A glycine set between two arginines on one strand marks this site: having no side chain, it leaves a low spot on which a helix can rest. The target is a transthyretin-like family-containing protein from Strongyloididae, possibly a single domain of it, and the binder is a helical 93-residue minibinder. All structures and effects on binding here are computed, not measured.

Target: MFFHLSKIIFLSISFTLTYCCSATSSKNVYSTGVKGIVTCNGTPAKNVKVQIYDKNAIGKDTEISYGFSDEKGRFGIRGNEKVVIGNFNPYYAITHNCNNDNQICKRKFTNEINKKYIEKNTRSYDVYDAGVIELAPKRSNELRDCSV

Starting binder: MAELARKFFLEMNKIESEFLKDLAKAKSKEELEKAYEKFEKQMDKLGDDFQKGLNKLAAKDDDYDFELAMELPKIYYERFDMADNIFDELFNQ

In silico complex, binder last:
């Protein structure tokens, strides 16, 4: 009884020091994140959906996180995934209605997440700052999203 | 937002306290693994519930605090990393 409790207390102290200076967990966790500001014709765009996906070789890509922009157009999301087999190939998607009159479907486009902001074996990390993203222009990879 | 954050911290503290108690009782590597698996499942549910709560507040454009919404997930992940390291040290003795 004392043996385990004493070990836990000692490990907690040691963990604090290691956590401060340590690099790597032994887990197969991959982590990423993205933040930024979205605008429509220069005006902050509220309630814009942002998702992080992991691209799968077969089947549908996996959604690992999602969120929405606030009244100032700000968004920030984080996601991680334990990958036992295969690779982690993350990207983010933005779905919005900027300049999209009388449509059931929304405008959607994707972007790469800077590789610097993909971390291995940790869940704690800095997110990628995508900067200000103006939604009005059509992007070459834009698609129509008619799902809800 | 304050209520969502309060519930989030209270539940996270409960999960962590239960995890440490399970580790203190563990007599084998199998019991350590079961303790961690329970902790991991509980933390995953907490994270999902919290993210859903954040998204509802953002959609309402009411009582949403962006700075806090960015900080709370960071704390959650740091605590999760701490638990991972504690488990690894005990398991590999």
């Amino acid at each position: 009884m004392f043996f385990h409790l004493s070990k836990i207390i000692f490990l907690s102290i040691s963990f604090t020091l290691t956590y401060c200076c340590s690099a790597t967990s032994s887990k197969n966790v991959y982590s990423t994140g993205v933040k930024g500001i979205v605008t429509c014709n220069g005006t902050p765009a509220k309630n814009v959906k942002v998702q992080i996906y992991d691209k799968n070789a077969i089947g549908k890509d996996t959604e690992i996180s999602y969120g929405f922009s606030d009244e100032k157009g700000r968004f920030g999301i984080r996601g991680n995934e334990k990958v036992v087999i295969g690779n982690f190939n993350p990207y983010y998607a933005i779905t919005h209605n900027c300049n999209n009159d009388n449509q059931i479907c929304k405008r959607k486009f994707t972007n790469e997440i800077n590789k610097k902001y993909i971390e291995k074996n940790t869940r704690s990390y800095d997110v990628y700052d995508a900067g200000v993203i103006e939604l009005a222009p059509k992007r070459s990879n834009e698609l129509r999203d008619c799902s809800v | 937002m304050a209520e969502l954050a309060r519930k989030f911290f209270l539940e996270m503290n409960k999960i962590e306290s239960e995890f440490l108690k399970d580790l203190a009782k563990a007599k084998s590597k199998e019991e350590l693994e079961k303790a961690y698996e329970k902790f991991e499942k509980q933390m995953d549910k907490l994270g999902d519930d919290f993210q859903k709560g954040l998204n509802k507040l953002a959609a309402k454009d009411d009582d949403y605090d962006f700075e806090l919404a960015m900080e709370l997930p960071k704390i959650y992940y740091e605590r999760f990393d701490m638990a991972d390291n504690i488990f690894d040290e005990l398991f590999n003795q």

The glycine is the target's Gly76, flanked by Arg74 and Arg78. The binder's third helix lies across this strand, while its second helix and the following loop reach the target's Tyr66, Phe68, Asp70 and Lys46. The starting design is the first running best.

## Mutant 1: E40F and A58R

E40F with A58R yields a binder predicted to grip the target less firmly than the running best. On the binder's second helix, Glu40 forms a salt bridge with the target's Lys82, and Ala58 grazes its Phe68. The mutant has no reliable pose, so either the lost charge pair or the long, charged arginine could be responsible.

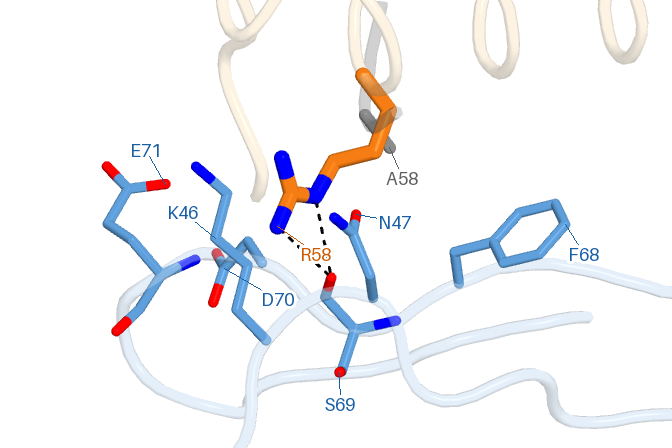
A58R near the target's Lys46, Phe68 and Asp70, with the old side chain gray, the new one orange and target residues blue. These views use one predicted model apiece and draw its polar contacts as dashes; only those that persist from model to model count as bonds in the text.

## Mutant 2: E67L and D81L

Where E67L and D81L are made, predicted affinity falls steeply. On the third helix, Glu67 pairs with the target's Arg74, and Asp81 hydrogen-bonds to its Thr122 and the backbone of Arg123 and Ser124. Leucine side chains can do neither job, which may explain why no convincing pose emerges.

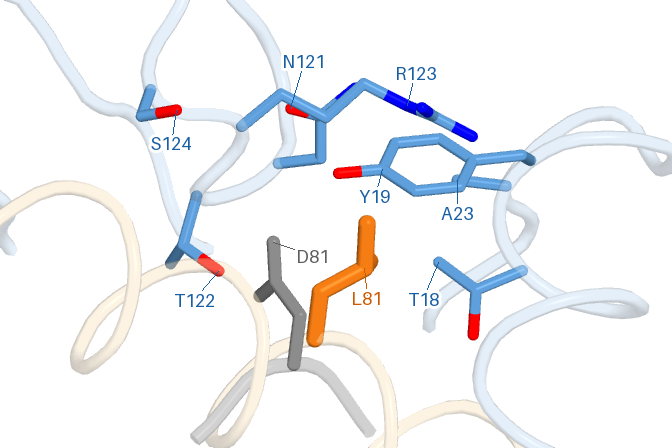
D81L beside the target's Thr122, Arg123 and Ser124.

## Mutant 3: F80Y and M82E

Next is the F80Y and M82E mutant, whose modelled binding is on par with the running best. In the third helix, Tyr80 rests on the target's Arg123 as phenylalanine did, while Glu82 gives up methionine's contact with the target's Phe15. The pose shifts and the binder's Asp88 meets the target's Thr24, perhaps compensating. Neither mutation is kept.

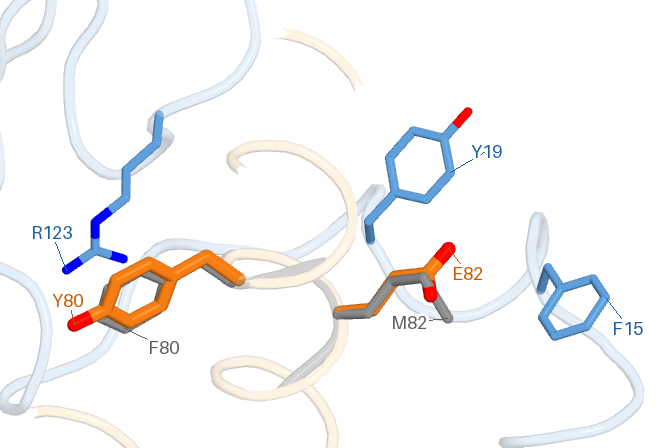
M82E and F80Y with the target's Phe15, Tyr19 and Arg123.

## Mutant 4: A24L and D61M

A24L with D61M yields a binder expected to hold the target about as firmly. Leu24, on the first helix, turns a glancing contact with the target's Ile8 into packing. In the loop, Met61 lies against the target's Lys46, Asp70 and Glu71, losing aspartate's salt bridge to Lys46 but also its like-charge clash with Glu71. These effects may cancel, and the running best stands.

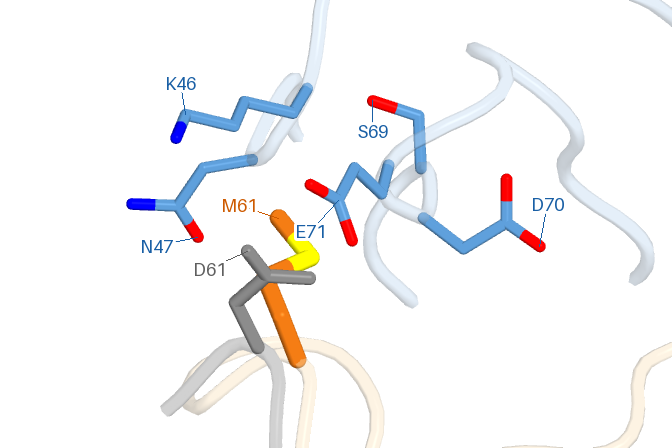
D61M among the target's Lys46, Asp70 and Glu71.

## Mutant 5: P73Q and E78M

With P73Q and E78M, predicted affinity climbs, and both are carried forward. The binder's Pro73 only brushes the target's Arg78, whereas Gln73, in a shifted pose, hydrogen-bonds to the Gly76 backbone. Removing proline may also steady the third helix. Met78 finds no lasting partner where glutamate grazed the target's Ser124, and the binder's Asp81 loses its bond to that serine. Glutamine is the likelier contributor, though it is not tested alone.

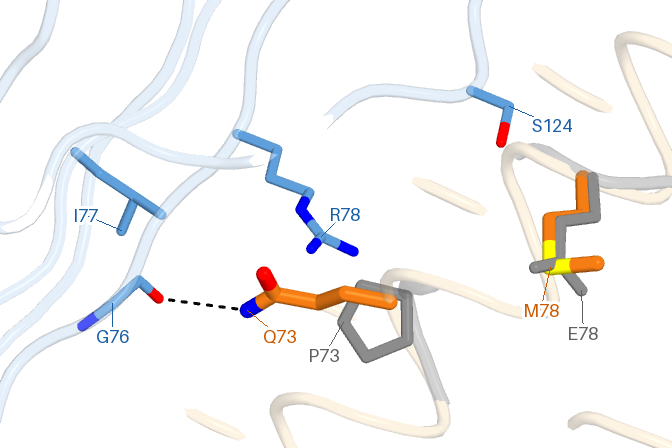
P73Q and E78M near the target's Gly76, Arg78 and Ser124, with the old binder laid onto the new pose.

## Mutant 6: F66I and F80L

For the F66I and F80L mutant, computed binding is weaker than that of the running best. The binder's Phe66 covers the target's Arg74, Phe75 and Gly76; isoleucine reaches only the first two. Leu80 still touches the target's Arg123. The pose moves and, despite gains elsewhere, the binder's Gln73 loses its Gly76 bond, suggesting that a flat ring seats better over the glycine.

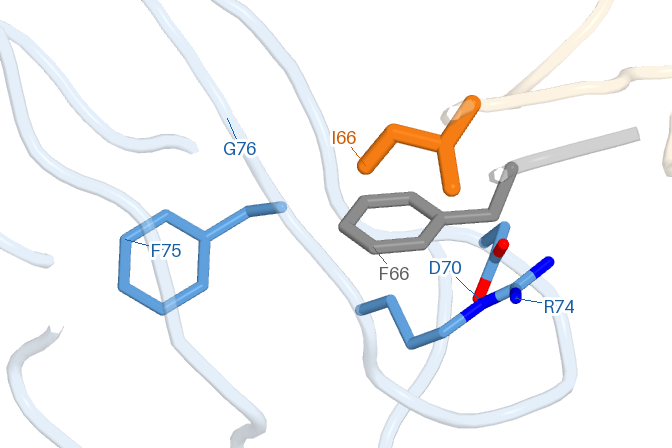
F66I over the target's Arg74, Phe75 and Gly76.

## Mutant 7: F80K and D81N

F80K with D81N yields a binder predicted to grip more firmly, and it becomes the running best. Lys80 abandons phenylalanine's contact with the target's Arg123. Asn81 leaves the target's Thr122 and Arg123 to touch its Ser26 and hydrogen-bond to its Asn80 and Tyr125. As the helix resettles, the binder's Gln73 adds a bond to the target's Arg78 backbone, and Met70 reaches its Val127. The pair seems to trade the Arg123 contacts for a better seat on the sheet.

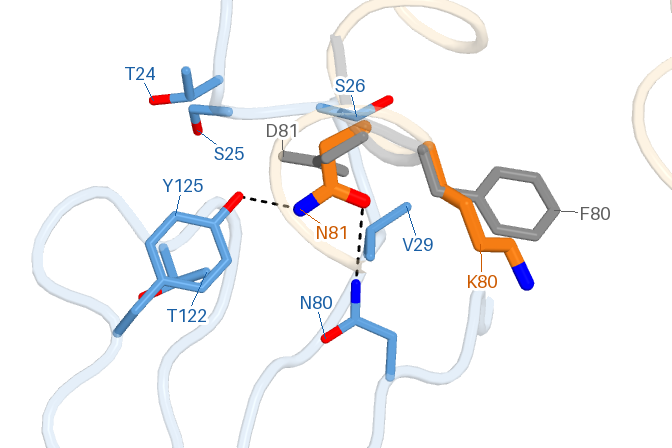
D81N and F80K near the target's Ser26, Asn80 and Tyr125, with the old binder laid onto the new pose.

## Mutant 8: N55R

Where N55R is made, modelled affinity drops sharply. Asn55, on the second helix, lies against the target's Phe68, and with arginine the binder has no dependable pose. A long, charged side chain probably fits poorly against this aromatic patch.

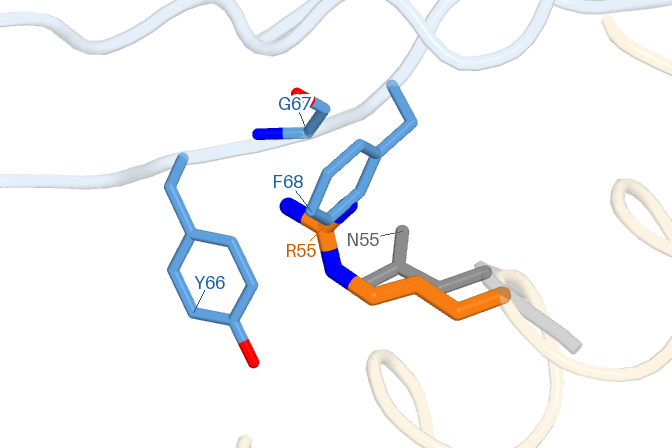
N55R by the target's Tyr66 and Phe68, with the mutant laid onto the earlier pose.

## Mutant 9: Y64L and M70V

The Y64L and M70V mutant is predicted to bind far more weakly than the running best. The loop's Tyr64 leans on the target's Asp70, while the third helix's Met70 spans its Gly76 and Val127 and bonds through the backbone to Arg78. No trustworthy pose remains. Both replacements are smaller and may leave gaps, but their effects cannot be separated.

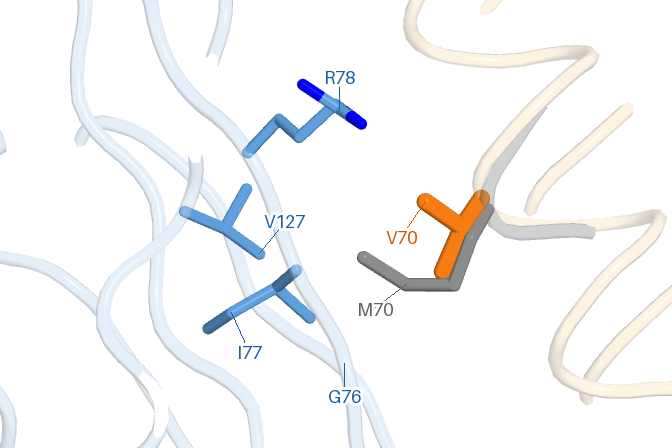
M70V by the target's Gly76, Arg78 and Val127, with the mutant laid onto the earlier pose.

## Mutant 10: E30K

E30K yields a binder expected to grip just as firmly. Neither side chain at this second-helix position keeps contact with the target, so the charge reversal presumably goes unfelt. It is not retained.

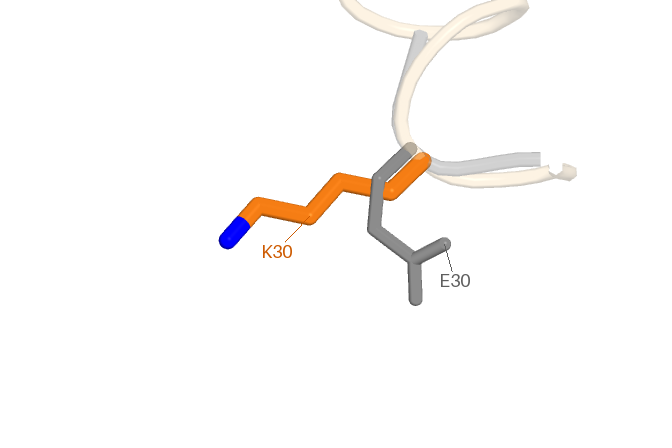
E30K, with no target residue close enough to be drawn.

## Mutant 11: N81Q

With N81Q, predicted affinity slips. The binder's Asn81 hydrogen-bonds to the target's Asn80 and Tyr125; glutamine loses both bonds and merely skims the nearby loops. The binder's Asn85 gains a bond to the target's Ser26 backbone, while Met78 leaves its Thr24. One extra methylene apparently carries the amide out of register.

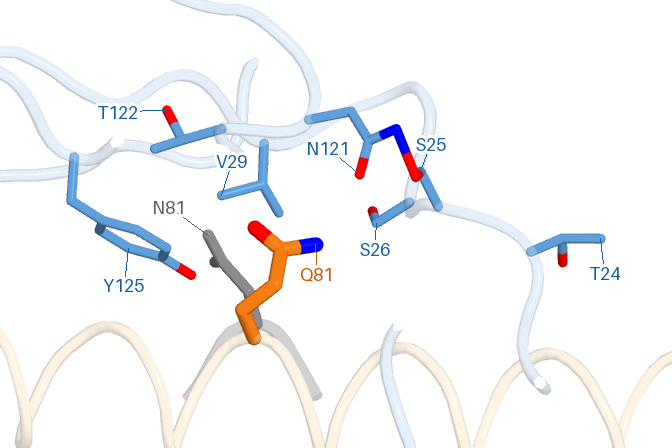
N81Q among the target's Ser26, Thr122 and Tyr125.

## Mutant 12: Q73S and N85F

Here the mutant is Q73S with N85F, and its computed binding is weaker. The binder's Ser73 still bonds to the target's Arg78, but lacks glutamine's backbone bonds to Gly76 and Arg78. Further along the helix, Phe85 swaps asparagine's bonds to the target's Ser22 and Ser25 backbone for packing on its Leu11 and Thr24. Either loss of backbone bonding could account for the decline.

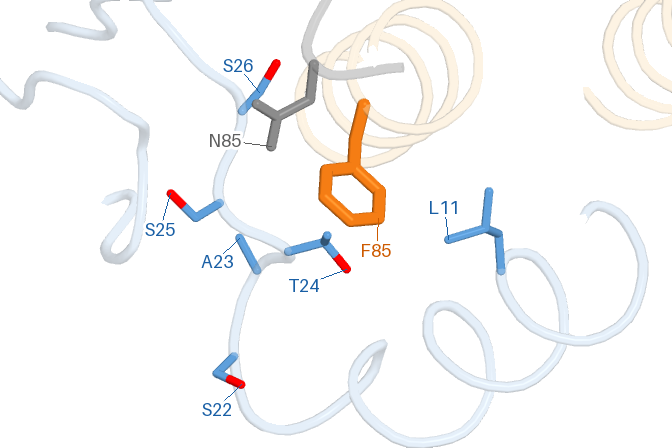
N85F near the target's Leu11, Ser22, Thr24 and Ser25.

## Mutant 13: E16D and F66Y

E16D with F66Y yields a binder predicted to grip far less firmly, with no credible pose. The first helix's Glu16 only skirts the target's Phe15, whereas Phe66 sits squarely on its Arg74 to Gly76 stretch. Tyrosine's hydroxyl may not fit there, although aspartate could also weaken the first helix.

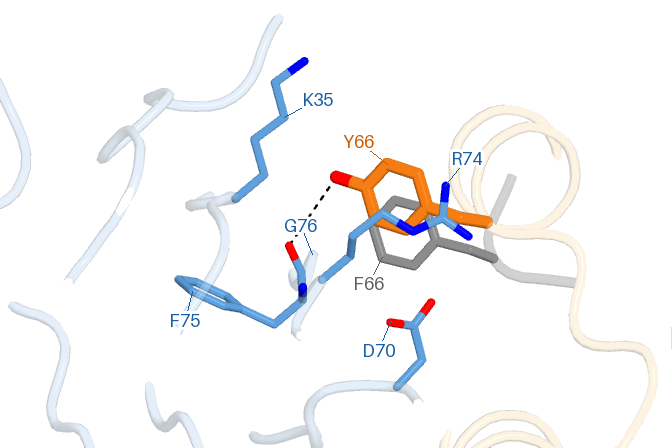
F66Y by the target's Lys35, Arg74, Phe75 and Gly76.

## Mutant 14: Y77N

Where Y77N is made, expected affinity plunges and the pose becomes uncertain. The binder's Tyr77 lies across the target's Arg78, Gly79 and Asn80. This second glycine offers another flat surface for a ring, and asparagine is probably too small to cover it.

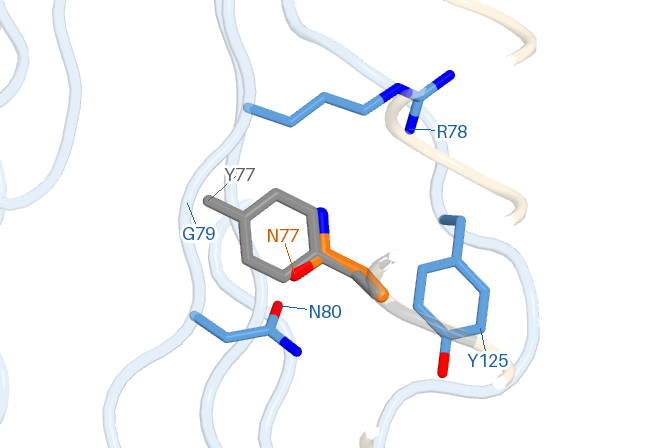
Y77N by the target's Arg78, Gly79 and Asn80, with the mutant laid onto the earlier pose.

## Mutant 15: A58I

For the A58I mutant, predicted binding is stronger than that of the running best, which it replaces. The binder's Ala58 touches the target's Asp70; isoleucine also packs on its Phe68. The backbone at binder positions 58 and 59 now hydrogen-bonds to the target's Lys46, and Asp61 regains its salt bridge there. The binder's Asn55 bonds to the target's Tyr66 again. Nonpolar bulk seems to settle this end of the second helix.

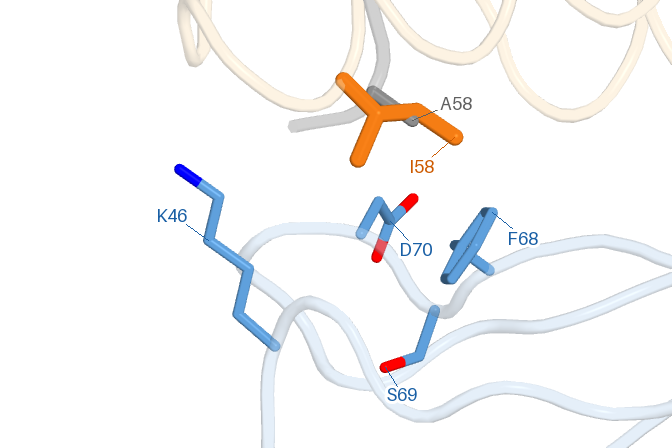
A58I among the target's Lys46, Phe68 and Asp70.

## Mutant 16: E30K

E30K, made on the updated running best, yields a binder modelled to hold on about as firmly. The position still has no steady target partner, and glutamate stays.

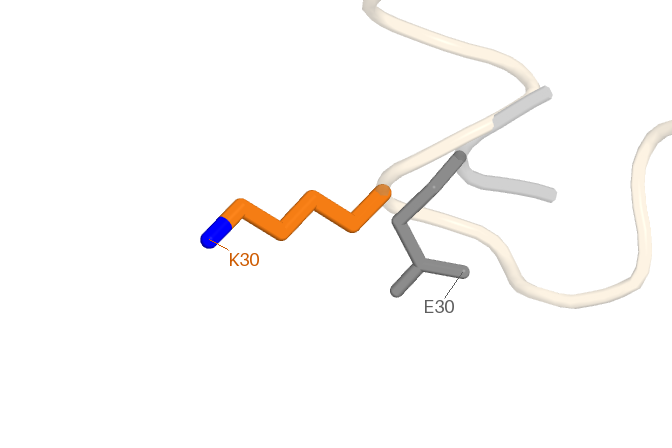
E30K, with no target residue near enough to show.

## Mutant 17: N13S and I75L

With N13S and I75L, predicted affinity is preserved. These positions, on the first and third helices, make no persistent target contact before or after, which probably explains the indifference. Neither mutation is kept.

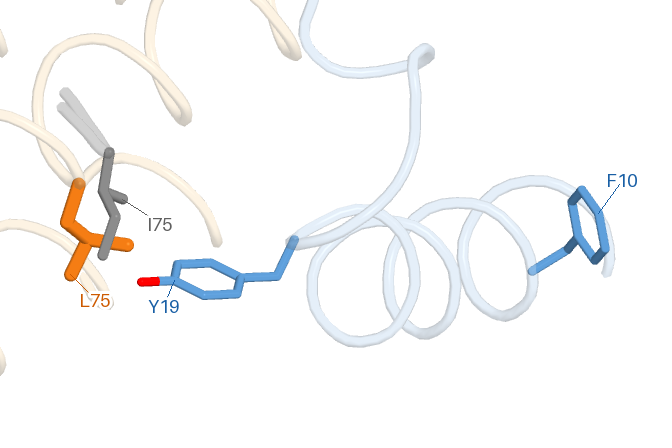
I75L with the target's Phe10 and Tyr19.

## What this target wants

The best design overall is mutant 15, carrying A58I, P73Q, E78M, F80K and D81N. It is predicted to bind far better than the start, with a confidently modelled interface.

Final binder: MAELARKFFLEMNKIESEFLKDLAKAKSKEELEKAYEKFEKQMDKLGDDFQKGLNKLIAKDDDYDFELAMELQKIYYMRKNMADNIFDELFNQ

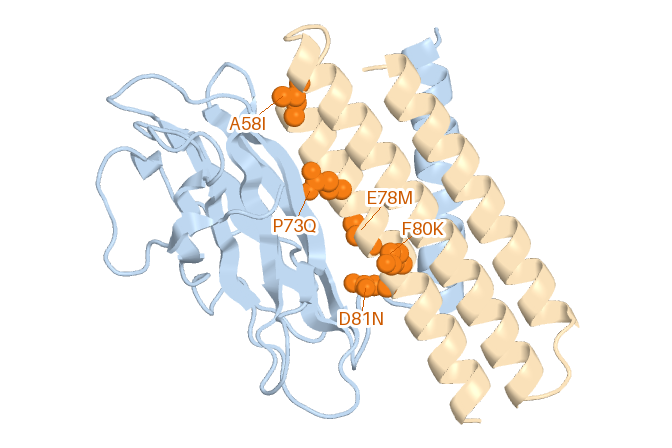
The final complex, with the target pale blue, the binder pale orange and side chains that differ from the start as orange spheres.

The predictions favor a third helix that covers the target's glycine-bearing strand with broad side chains: Phe66 and Met70 over Gly76, and Tyr77 over Gly79. Between them, the binder's Gln73 supplies an amide long enough to reach the strand's backbone. At binder position 81, asparagine is preferred to glutamine for bonding to the target's Asn80 and Tyr125, and nearby Asp84 and Asp88 pair with the target's Lys82. On the second helix, the models favor compact, polar Asn55 and nonpolar Ile58 against the target's Tyr66 and Phe68 patch.

They argue against arginine at binder position 55, shrinking Tyr77 and lengthening Asn81. Paired mutations suggest, less certainly, avoiding arginine at 58, smaller residues at 64, 70 or 73, any departure from Phe66, and hydrophobic replacements at 67, 81 or 85. Binder positions 13, 30 and 75 appear to matter little.